Scientist: This site on a DUF2513 domain-containing protein from Vibrionaceae mixes exposed leucines and a valine with lysines and acidic side chains. How can a helical minibinder of 76 residues cover the greasy surface while accommodating the charges around it?

The target's sequence is: MQIDLEYMAKLCSVFLESDTAMVGLKEFDLAGIEVGSPILNDSFLFHVQLMLDSCLISDINGDNSGLATIGILLNGDGSYRSQNKKFRLTQKGHDFSKSLTNKEILNKLATELKDAPFKLIFDGGQKLLEHYVKKKLDQLLAVE

The starting binder's sequence is: SRIRRRAKRMLEEMKGEDDIAGVIIIIEMLIKGLVELIEETKDPEYRRELEEAKDMLESAYNYYKEKKRERRRARN

Predicted structure:
Amino acid sequence: MQIDLEYMAKLCSVFLESDTAMVGLKEFDLAGIEVGSPILNDSFLFHVQLMLDSCLISDINGDNSGLATIGILLNGDGSYRSQNKKFRLTQKGHDFSKSLTNKEILNKLATELKDAPFKLIFDGGQKLLEHYVKKKLDQLLAVE
Amino acid sequence: SRIRRRAKRMLEEMKGEDDIAGVIIIIEMLIKGLVELIEETKDPEYRRELEEAKDMLESAYNYYKEKKRERRRARN
Repeated sequence: MQIDLEYMAKLCSVFLESDTAMVGLKEFDLAGIEVGSPILNDSFLFHVQLMLDSCLISDINGDNSGLATIGILLNGDGSYRSQNKKFRLTQKGHDFSKSLTNKEILNKLATELKDAPFKLIFDGGQKLLEHYVKKKLDQLLAVE
Repeated sequence: SRIRRRAKRMLEEMKGEDDIAGVIIIIEMLIKGLVELIEETKDPEYRRELEEAKDMLESAYNYYKEKKRERRRARN
């Protein structure tokens, strides 16, 4: 399964739109993102595992070691149990999520870097956001 | 001041954006850029102009933060 950046942006928006410091799995279903029951949705599983592996999400203490961190315990029959744990964006997760809120950047990443390793997608998003803001700041400060 | 007028024009152009979350992020980053520049600026006149633009952007930031909360509540 390949990275879906529009799907990633939806996952990130759940954290950004929350009034709370942390979220649980229920917040994703409430936002219209299928978590799945009794078996995890494959796209959800793939992308949250990617976010854990990439250090984009963690528990309050910064633990990103696996699905149990976000309250997912896999059973032997392919189903899962939820422990109602809360988890958050890390600083890296916030930085990435900010780049995806700009639809020009999201579209550029999704078309030009869709098959790239996540590190390049992350770095590309940061560079594009910095460039966009610098351009706006220069316009504000320009002597004409 | 010319910086304040440019800030106002920039904010007027942002009113046409559908993506409130994106607008909030850009305004926040512009404020951070202005804070750094204000700290380095010794000319009192230029510093005052930068501070006026920053205050305007901070008001817009708060406006869009509240607007985002209202839109989220309307969906629920």

Colleague: Its first two helices lie against the target's helical stretch from Leu129 to Leu141, while its third reaches the target's Leu16 to Asp19. All structures and binding effects here are model predictions, so experiments might show something different.

Scientist: What happens with lysine in place of Leu50, in the binder's third helix?

Colleague: That candidate is predicted to bind much worse. Leu50 only grazes the target's Leu141, yet with lysine no reliable complex emerges. So faint a contact explains little; perhaps the leucine supports the binder's own fold.

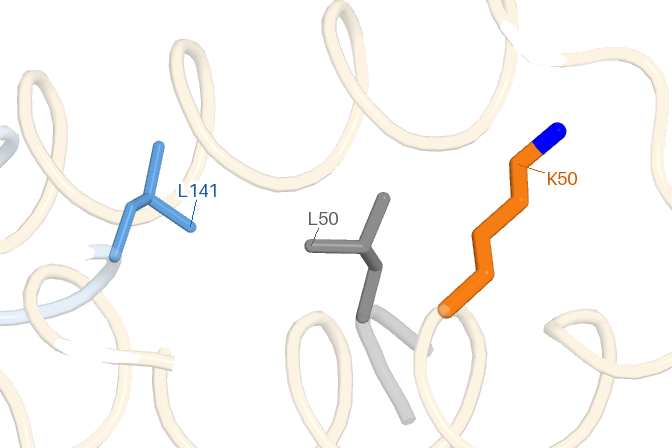
Lysine in place of Leu50 near the target's Leu141, overlaid on the earlier pose, with the old side chain gray, the new one orange and target residues blue. Dashes in these pictures mark polar contacts in a single prediction; the text goes by what most predictions agree on, which may be fewer bonds.

Scientist: And alanine in place of Leu37, in the second helix?

Colleague: The change is predicted to be neutral. Leucine rests against the target's Leu141, which alanine scarcely reaches, while binder Arg72 gains packing against the target's Asp19. Leu37's contact seems dispensable, but with no gain, the starting design remains the running best.

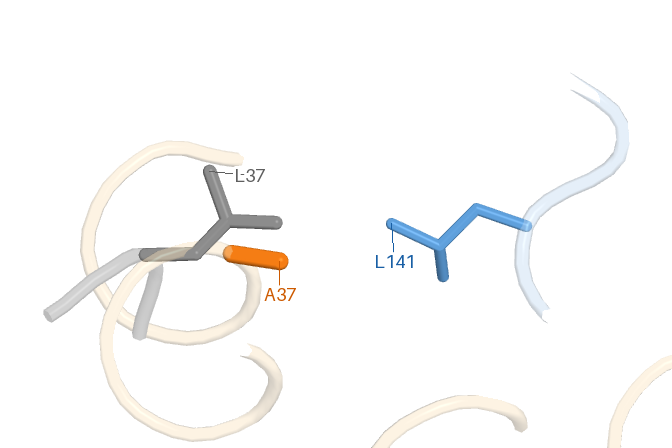
Alanine in place of Leu37, with the target's Leu141.

Scientist: What about glutamate in place of Ile25 and aspartate in place of Leu30, both in that helix?

Colleague: The predicted effect is strongly negative. Ile25 lies against the target's Lys98, and Leu30 against its Lys136 and Leu137; with the acids, no dependable pose is found. Nearby lysines might seem to invite acids, but their long stems also offer nonpolar surface. Losing that packing could be the cost, though neither change is isolated.

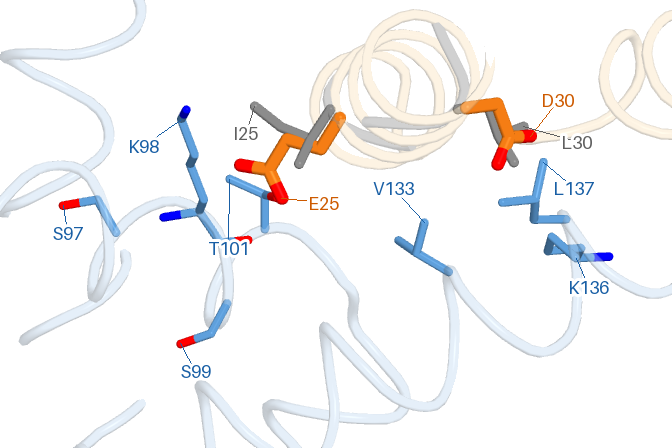
Glutamate in place of Ile25 and aspartate in place of Leu30, overlaid on the earlier pose, with target residues including Lys98, Lys136 and Leu137.

Scientist: Take serine in place of Ala7, in the first helix, with glutamate in place of Arg72, in the third.

Colleague: Together they are predicted to impair binding severely, leaving the pose uncertain. Ala7 just brushes the target's Leu140, whereas Arg72 hydrogen-bonds to the target's Glu17 backbone and forms a salt bridge with its Asp19. Glutamate would plausibly be repelled there, although serine may contribute too.

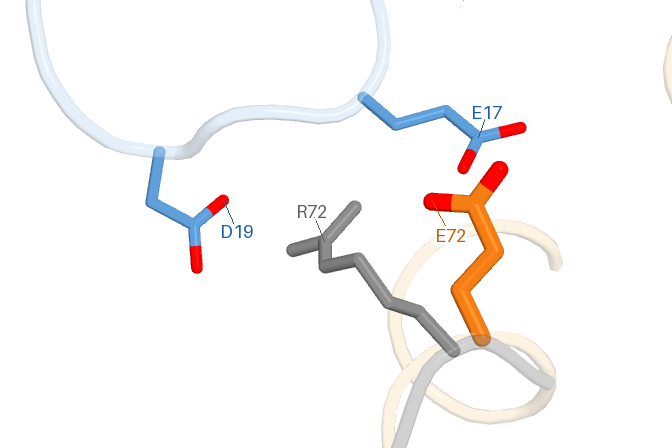
Glutamate in place of Arg72, overlaid on the earlier pose, with the target's Glu17 and Asp19.

Scientist: How does glutamate in place of Lys68 fare, also in the third helix?

Colleague: It is predicted to bind worse. Lysine donates a hydrogen bond to the backbone of the target's Leu16 and leans on its Glu17. Glutamate keeps no lasting contact, probably because it cannot donate that bond and brings negative charge toward an acidic patch.

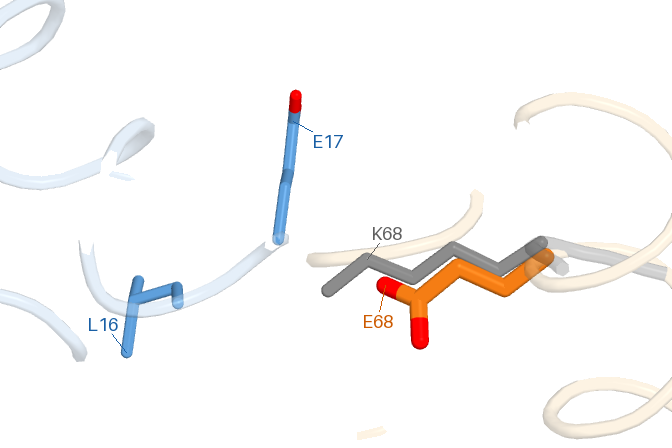
Glutamate in place of Lys68, with the target's Leu16 and Glu17.

Scientist: In the first helix, what of leucine in place of Arg6 and valine in place of Ala7?

Colleague: The pair is predicted to be highly deleterious. Arg6 hydrogen-bonds to the target's Leu140 backbone and nestles against that residue and Ala142, and the candidate has no trustworthy pose. Leucine's side chain cannot make that bond, but valine might also crowd the approach to Leu140.

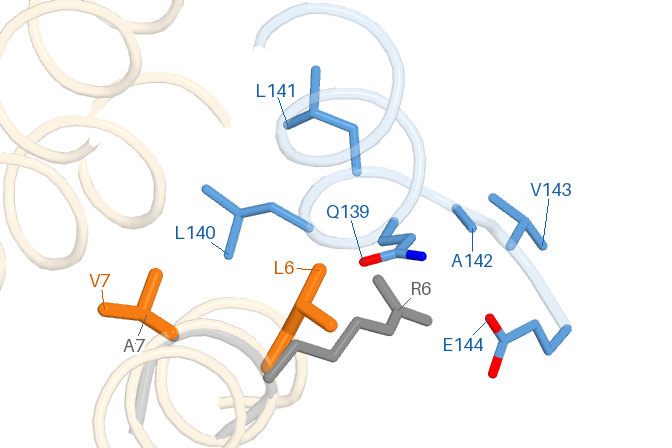
Leucine in place of Arg6 and valine in place of Ala7, overlaid on the earlier pose, with the target's Gln139 through Glu144.

Scientist: Suppose we have lysine in place of Arg6, plus methionine in place of Leu34 in the second helix.

Colleague: Here the predicted effect is negative. Lysine still meets the target's Leu140 and reaches its Glu144, but the backbone hydrogen bond moves to Ala142. Leu34 spans the target's Leu137 and Leu140, whereas methionine keeps only Leu137, and binder Ile3 loses Leu140 too. These conservative changes seem to uncover Leu140, though their shares cannot be separated.

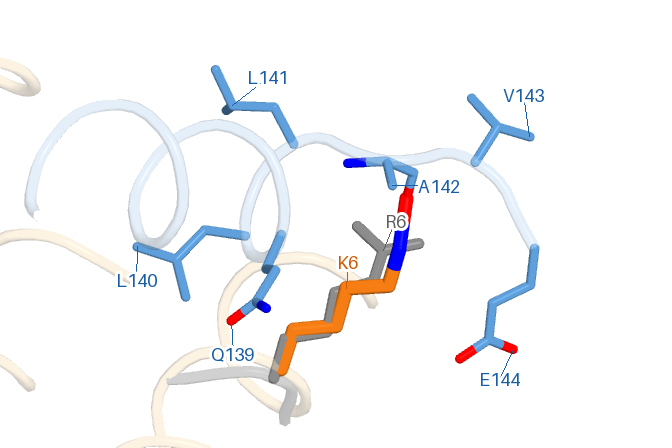
Lysine in place of Arg6, with the target's Gln139 through Glu144.

Scientist: And arginine in place of Lys65, in the third helix?

Colleague: Predicted binding is essentially unchanged. Neither side chain settles against the target, and the charge is preserved, so the starting design stays the running best.

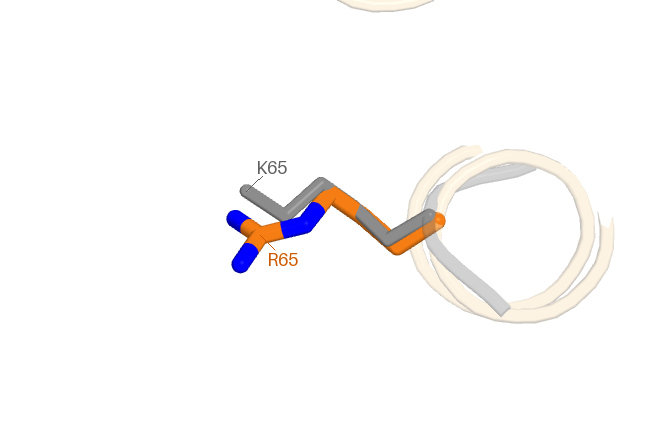
Arginine in place of Lys65, with no target residue close enough to be drawn.

Scientist: What comes of leucine in place of Gly33 and glutamate in place of Leu34, neighbors in the second helix?

Colleague: This combination is predicted to impair binding. Leucine fills out glycine's faint contact with the target's Leu137, and binder Leu30 gains the target's Val133. However, glutamate gives up Leu137 and hardly reaches Leu140, while binder Lys68 slips off the target's Glu17. A charge among leucines may outweigh the new packing, but neither change appears alone.

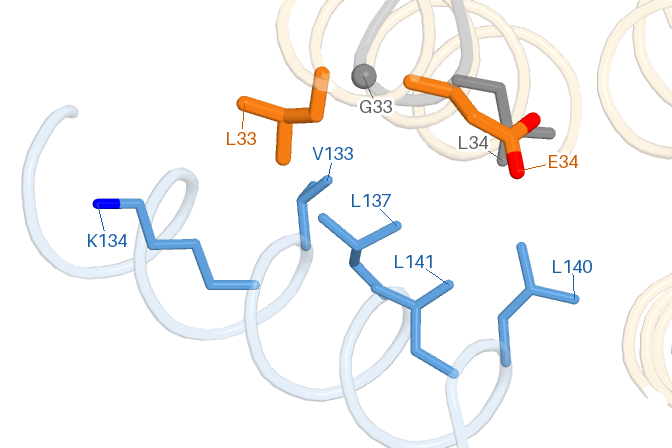
Leucine in place of Gly33 and glutamate in place of Leu34, with target residues including Val133, Leu137 and Leu140.

Scientist: How about tyrosine in place of Leu34?

Colleague: It is predicted to bind far worse. Leucine's fit against the target's Leu137 and Leu140 gives way to an unresolved pose. A rigid ring with a polar tip probably suits that space poorly.

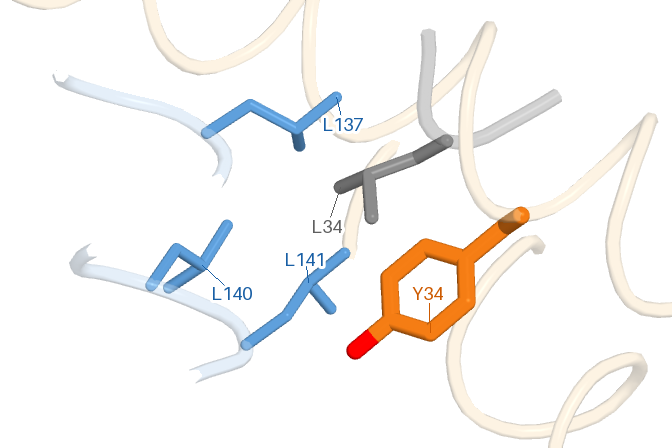
Tyrosine in place of Leu34, overlaid on the earlier pose, with the target's Leu137, Leu140 and Leu141.

Scientist: And leucine in place of Ala21, early in the second helix?

Colleague: It is predicted to bind far better. Alanine only skims the target's Thr101, while leucine extends to its Ser13, Leu16 and Glu17. The larger nonpolar side chain likely fills vacant space, burying Leu16 and the carbon portions of its polar neighbors. This candidate becomes the running best, and Leu21 is carried forward.

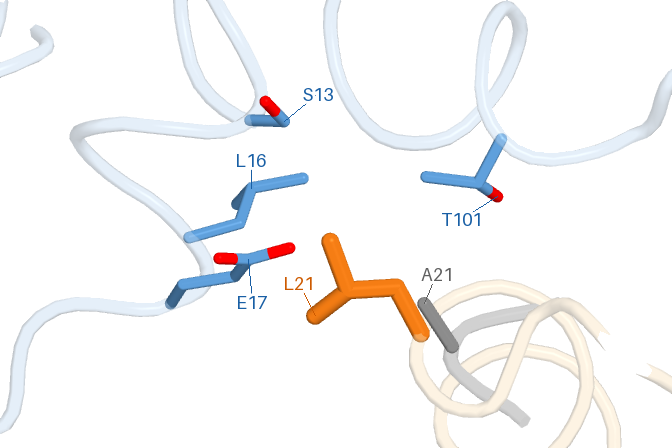
Leucine in place of Ala21, with the target's Ser13, Leu16, Glu17 and Thr101.

Scientist: On that background, what does tyrosine in place of Met10 do, in the first helix?

Colleague: The predicted effect is sharply negative. Methionine lies across the target's Lys136 and Leu140, but tyrosine retains only Lys136. Binder Leu34 also loses Leu140, and binder Ile3 shifts from it to Leu141. The stiff ring appears to disturb the whole cluster where flexible methionine fits.

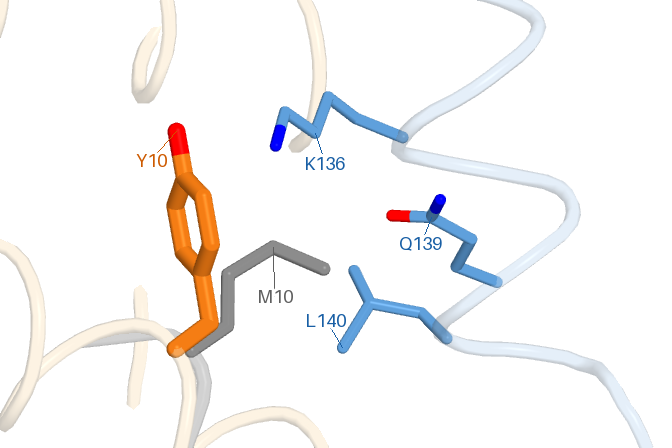
Tyrosine in place of Met10, with the target's Lys136, Gln139 and Leu140.

Scientist: What about isoleucine in place of Arg6?

Colleague: That is predicted to be very deleterious, with no convincing pose. Isoleucine cannot reproduce arginine's hydrogen bond to the target's Leu140 backbone, and has less reach toward Ala142. Because this change stands alone, it supports the inference that position 6 needs a long hydrogen-bond donor.

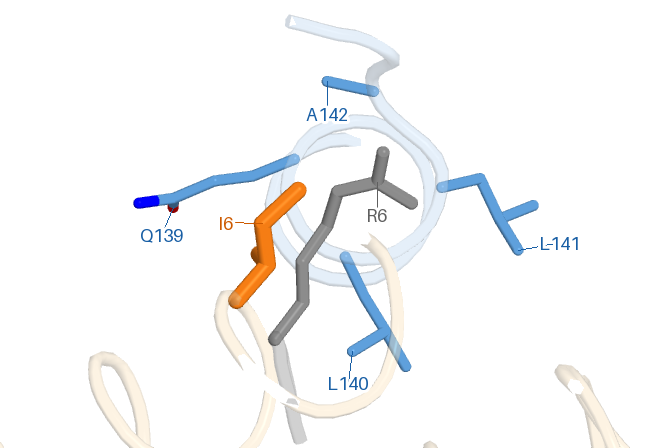
Isoleucine in place of Arg6, with the target's Gln139 through Ala142.

Scientist: And tryptophan in place of Leu30, midway along the second helix?

Colleague: Tryptophan is predicted to impair binding greatly. Leucine sits against the target's Lys136 and Leu137, and with the double ring the binder finds no assured placement. Given the earlier candidate containing aspartate here, both moderate size and nonpolar character may matter.

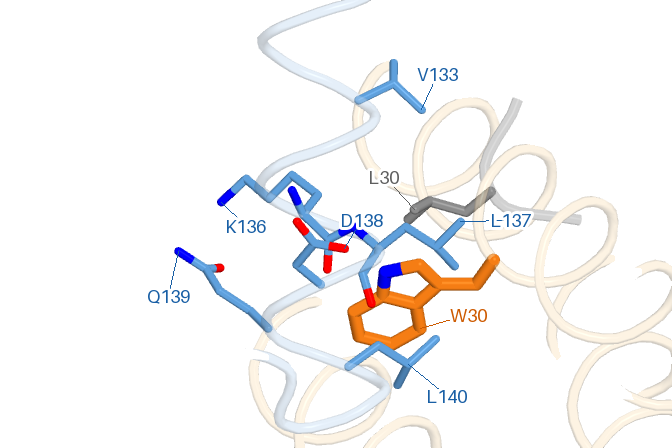
Tryptophan in place of Leu30, overlaid on the earlier pose, with target residues including Val133, Lys136 and Leu137.

Scientist: What does threonine in place of Ile3 do, at the start of the first helix?

Colleague: The candidate is predicted to bind much worse. Isoleucine helps cover the target's Leu140, and with threonine the docking becomes doubtful. Threonine is similarly branched but smaller and polar, so it presumably shields that leucine poorly.

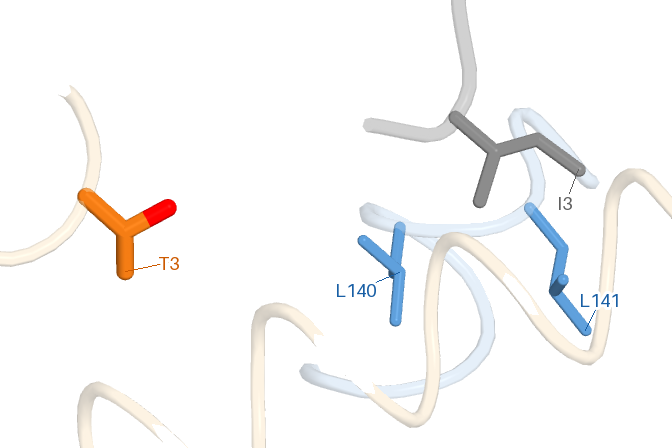
Threonine in place of Ile3, overlaid on the earlier pose, with the target's Leu140 and Leu141.

Scientist: In the third helix, how does aspartate in place of Leu50 fare?

Colleague: It is predicted to be deleterious. Both side chains make only glancing contact with the target's Leu141, so the interface offers little explanation. Since either charge fares badly here, the leucine may help hold the binder's helices together.

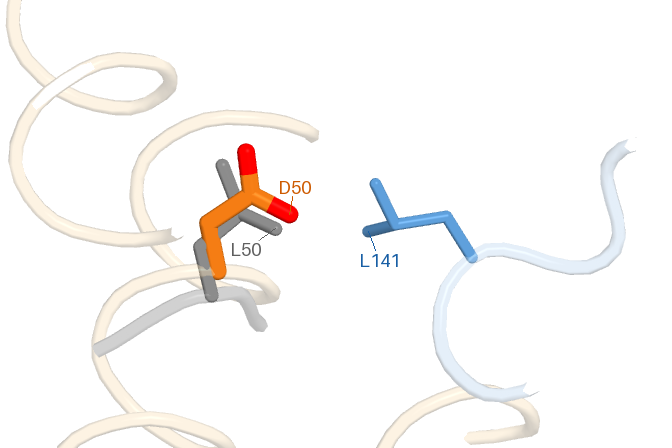
Aspartate in place of Leu50, with the target's Leu141.

Scientist: Consider leucine in place of Ala7 with serine in place of Lys68.

Colleague: The pair is predicted to be neutral. Leucine makes fuller contact with the target's Leu140 than alanine does, and binder Arg6 gains a hydrogen bond to the target's Glu144 backbone. Meanwhile, serine drops lysine's contacts with the target's Leu16 and Glu17, and binder Leu34 loses Leu140. Gains and losses may cancel, and neither change is kept.

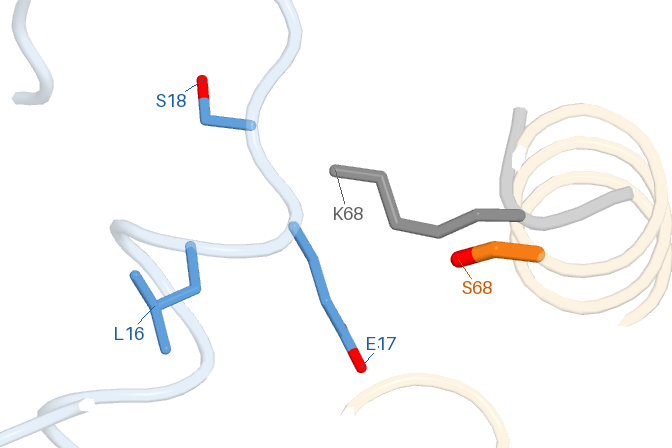
Serine in place of Lys68, with the target's Leu16, Glu17 and Ser18.

Scientist: What about asparagine in place of the binder's Asp19, in a loop, with valine in place of Ile25?

Colleague: These changes are predicted to improve binding. Aspartate hardly meets the target's Thr101, whereas asparagine's amide, able to act as a donor, hydrogen-bonds to its backbone. Valine keeps the target's Lys98 and Thr101, which isoleucine contacts in the running best, and adds Leu129, perhaps by allowing a closer approach. Neither can be credited alone, and both are carried forward.

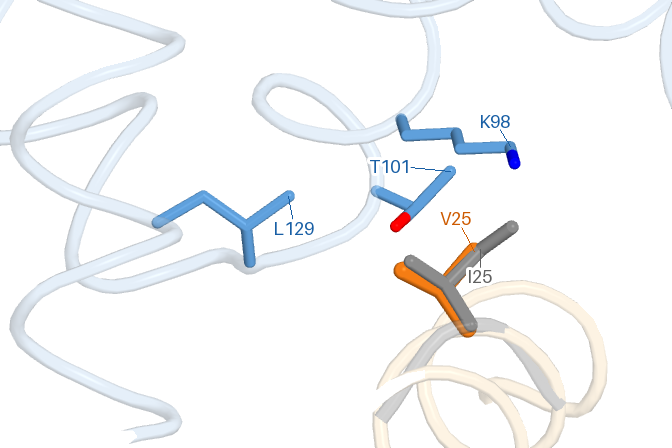
Valine in place of Ile25, with the target's Lys98, Thr101 and Leu129.

Scientist: Which design comes out best overall?

Colleague: That one, combining Asn19, Leu21 and Val25. It is predicted to bind far better than the starting design, and its modelled interface is confident.

Its sequence is: SRIRRRAKRMLEEMKGEDNILGVIVIIEMLIKGLVELIEETKDPEYRRELEEAKDMLESAYNYYKEKKRERRRARN

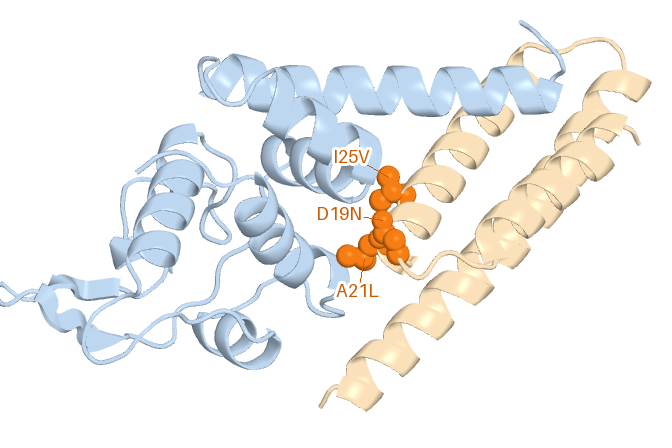
The whole final complex, with the target pale blue, the binder pale orange and side chains that differ from the start as orange spheres.

Scientist: So what does this target want from a binder?

Colleague: The predictions favor medium-sized nonpolar side chains along the target's Leu129 to Leu140: binder Ile3, Met10, Leu30 and Leu34, accompanied by Ile26 and Met29, which no candidate alters. They favor arginine at binder position 6, bonding to the target's Leu140 backbone, and leucine at 21, reaching its Leu16. Asn19 and Val25 are favored as a pair beside the target's Thr101.

Charges sit around that packing. In the final model, binder Lys68, Arg69, Arg72 and Arg75 face the target's Leu16 to Asp19, and binder Glu28 pairs with the target's Lys98. Binder positions 37 and 65 tolerate the changes tried.

The predictions disfavor bulky aromatics at binder positions 10, 30 and 34, threonine at 3, a nonpolar replacement at 6, and either charge at 50. They also argue against glutamate at 68 and, less certainly because the changes come in pairs, against acids at 25, 30, 34 and 72.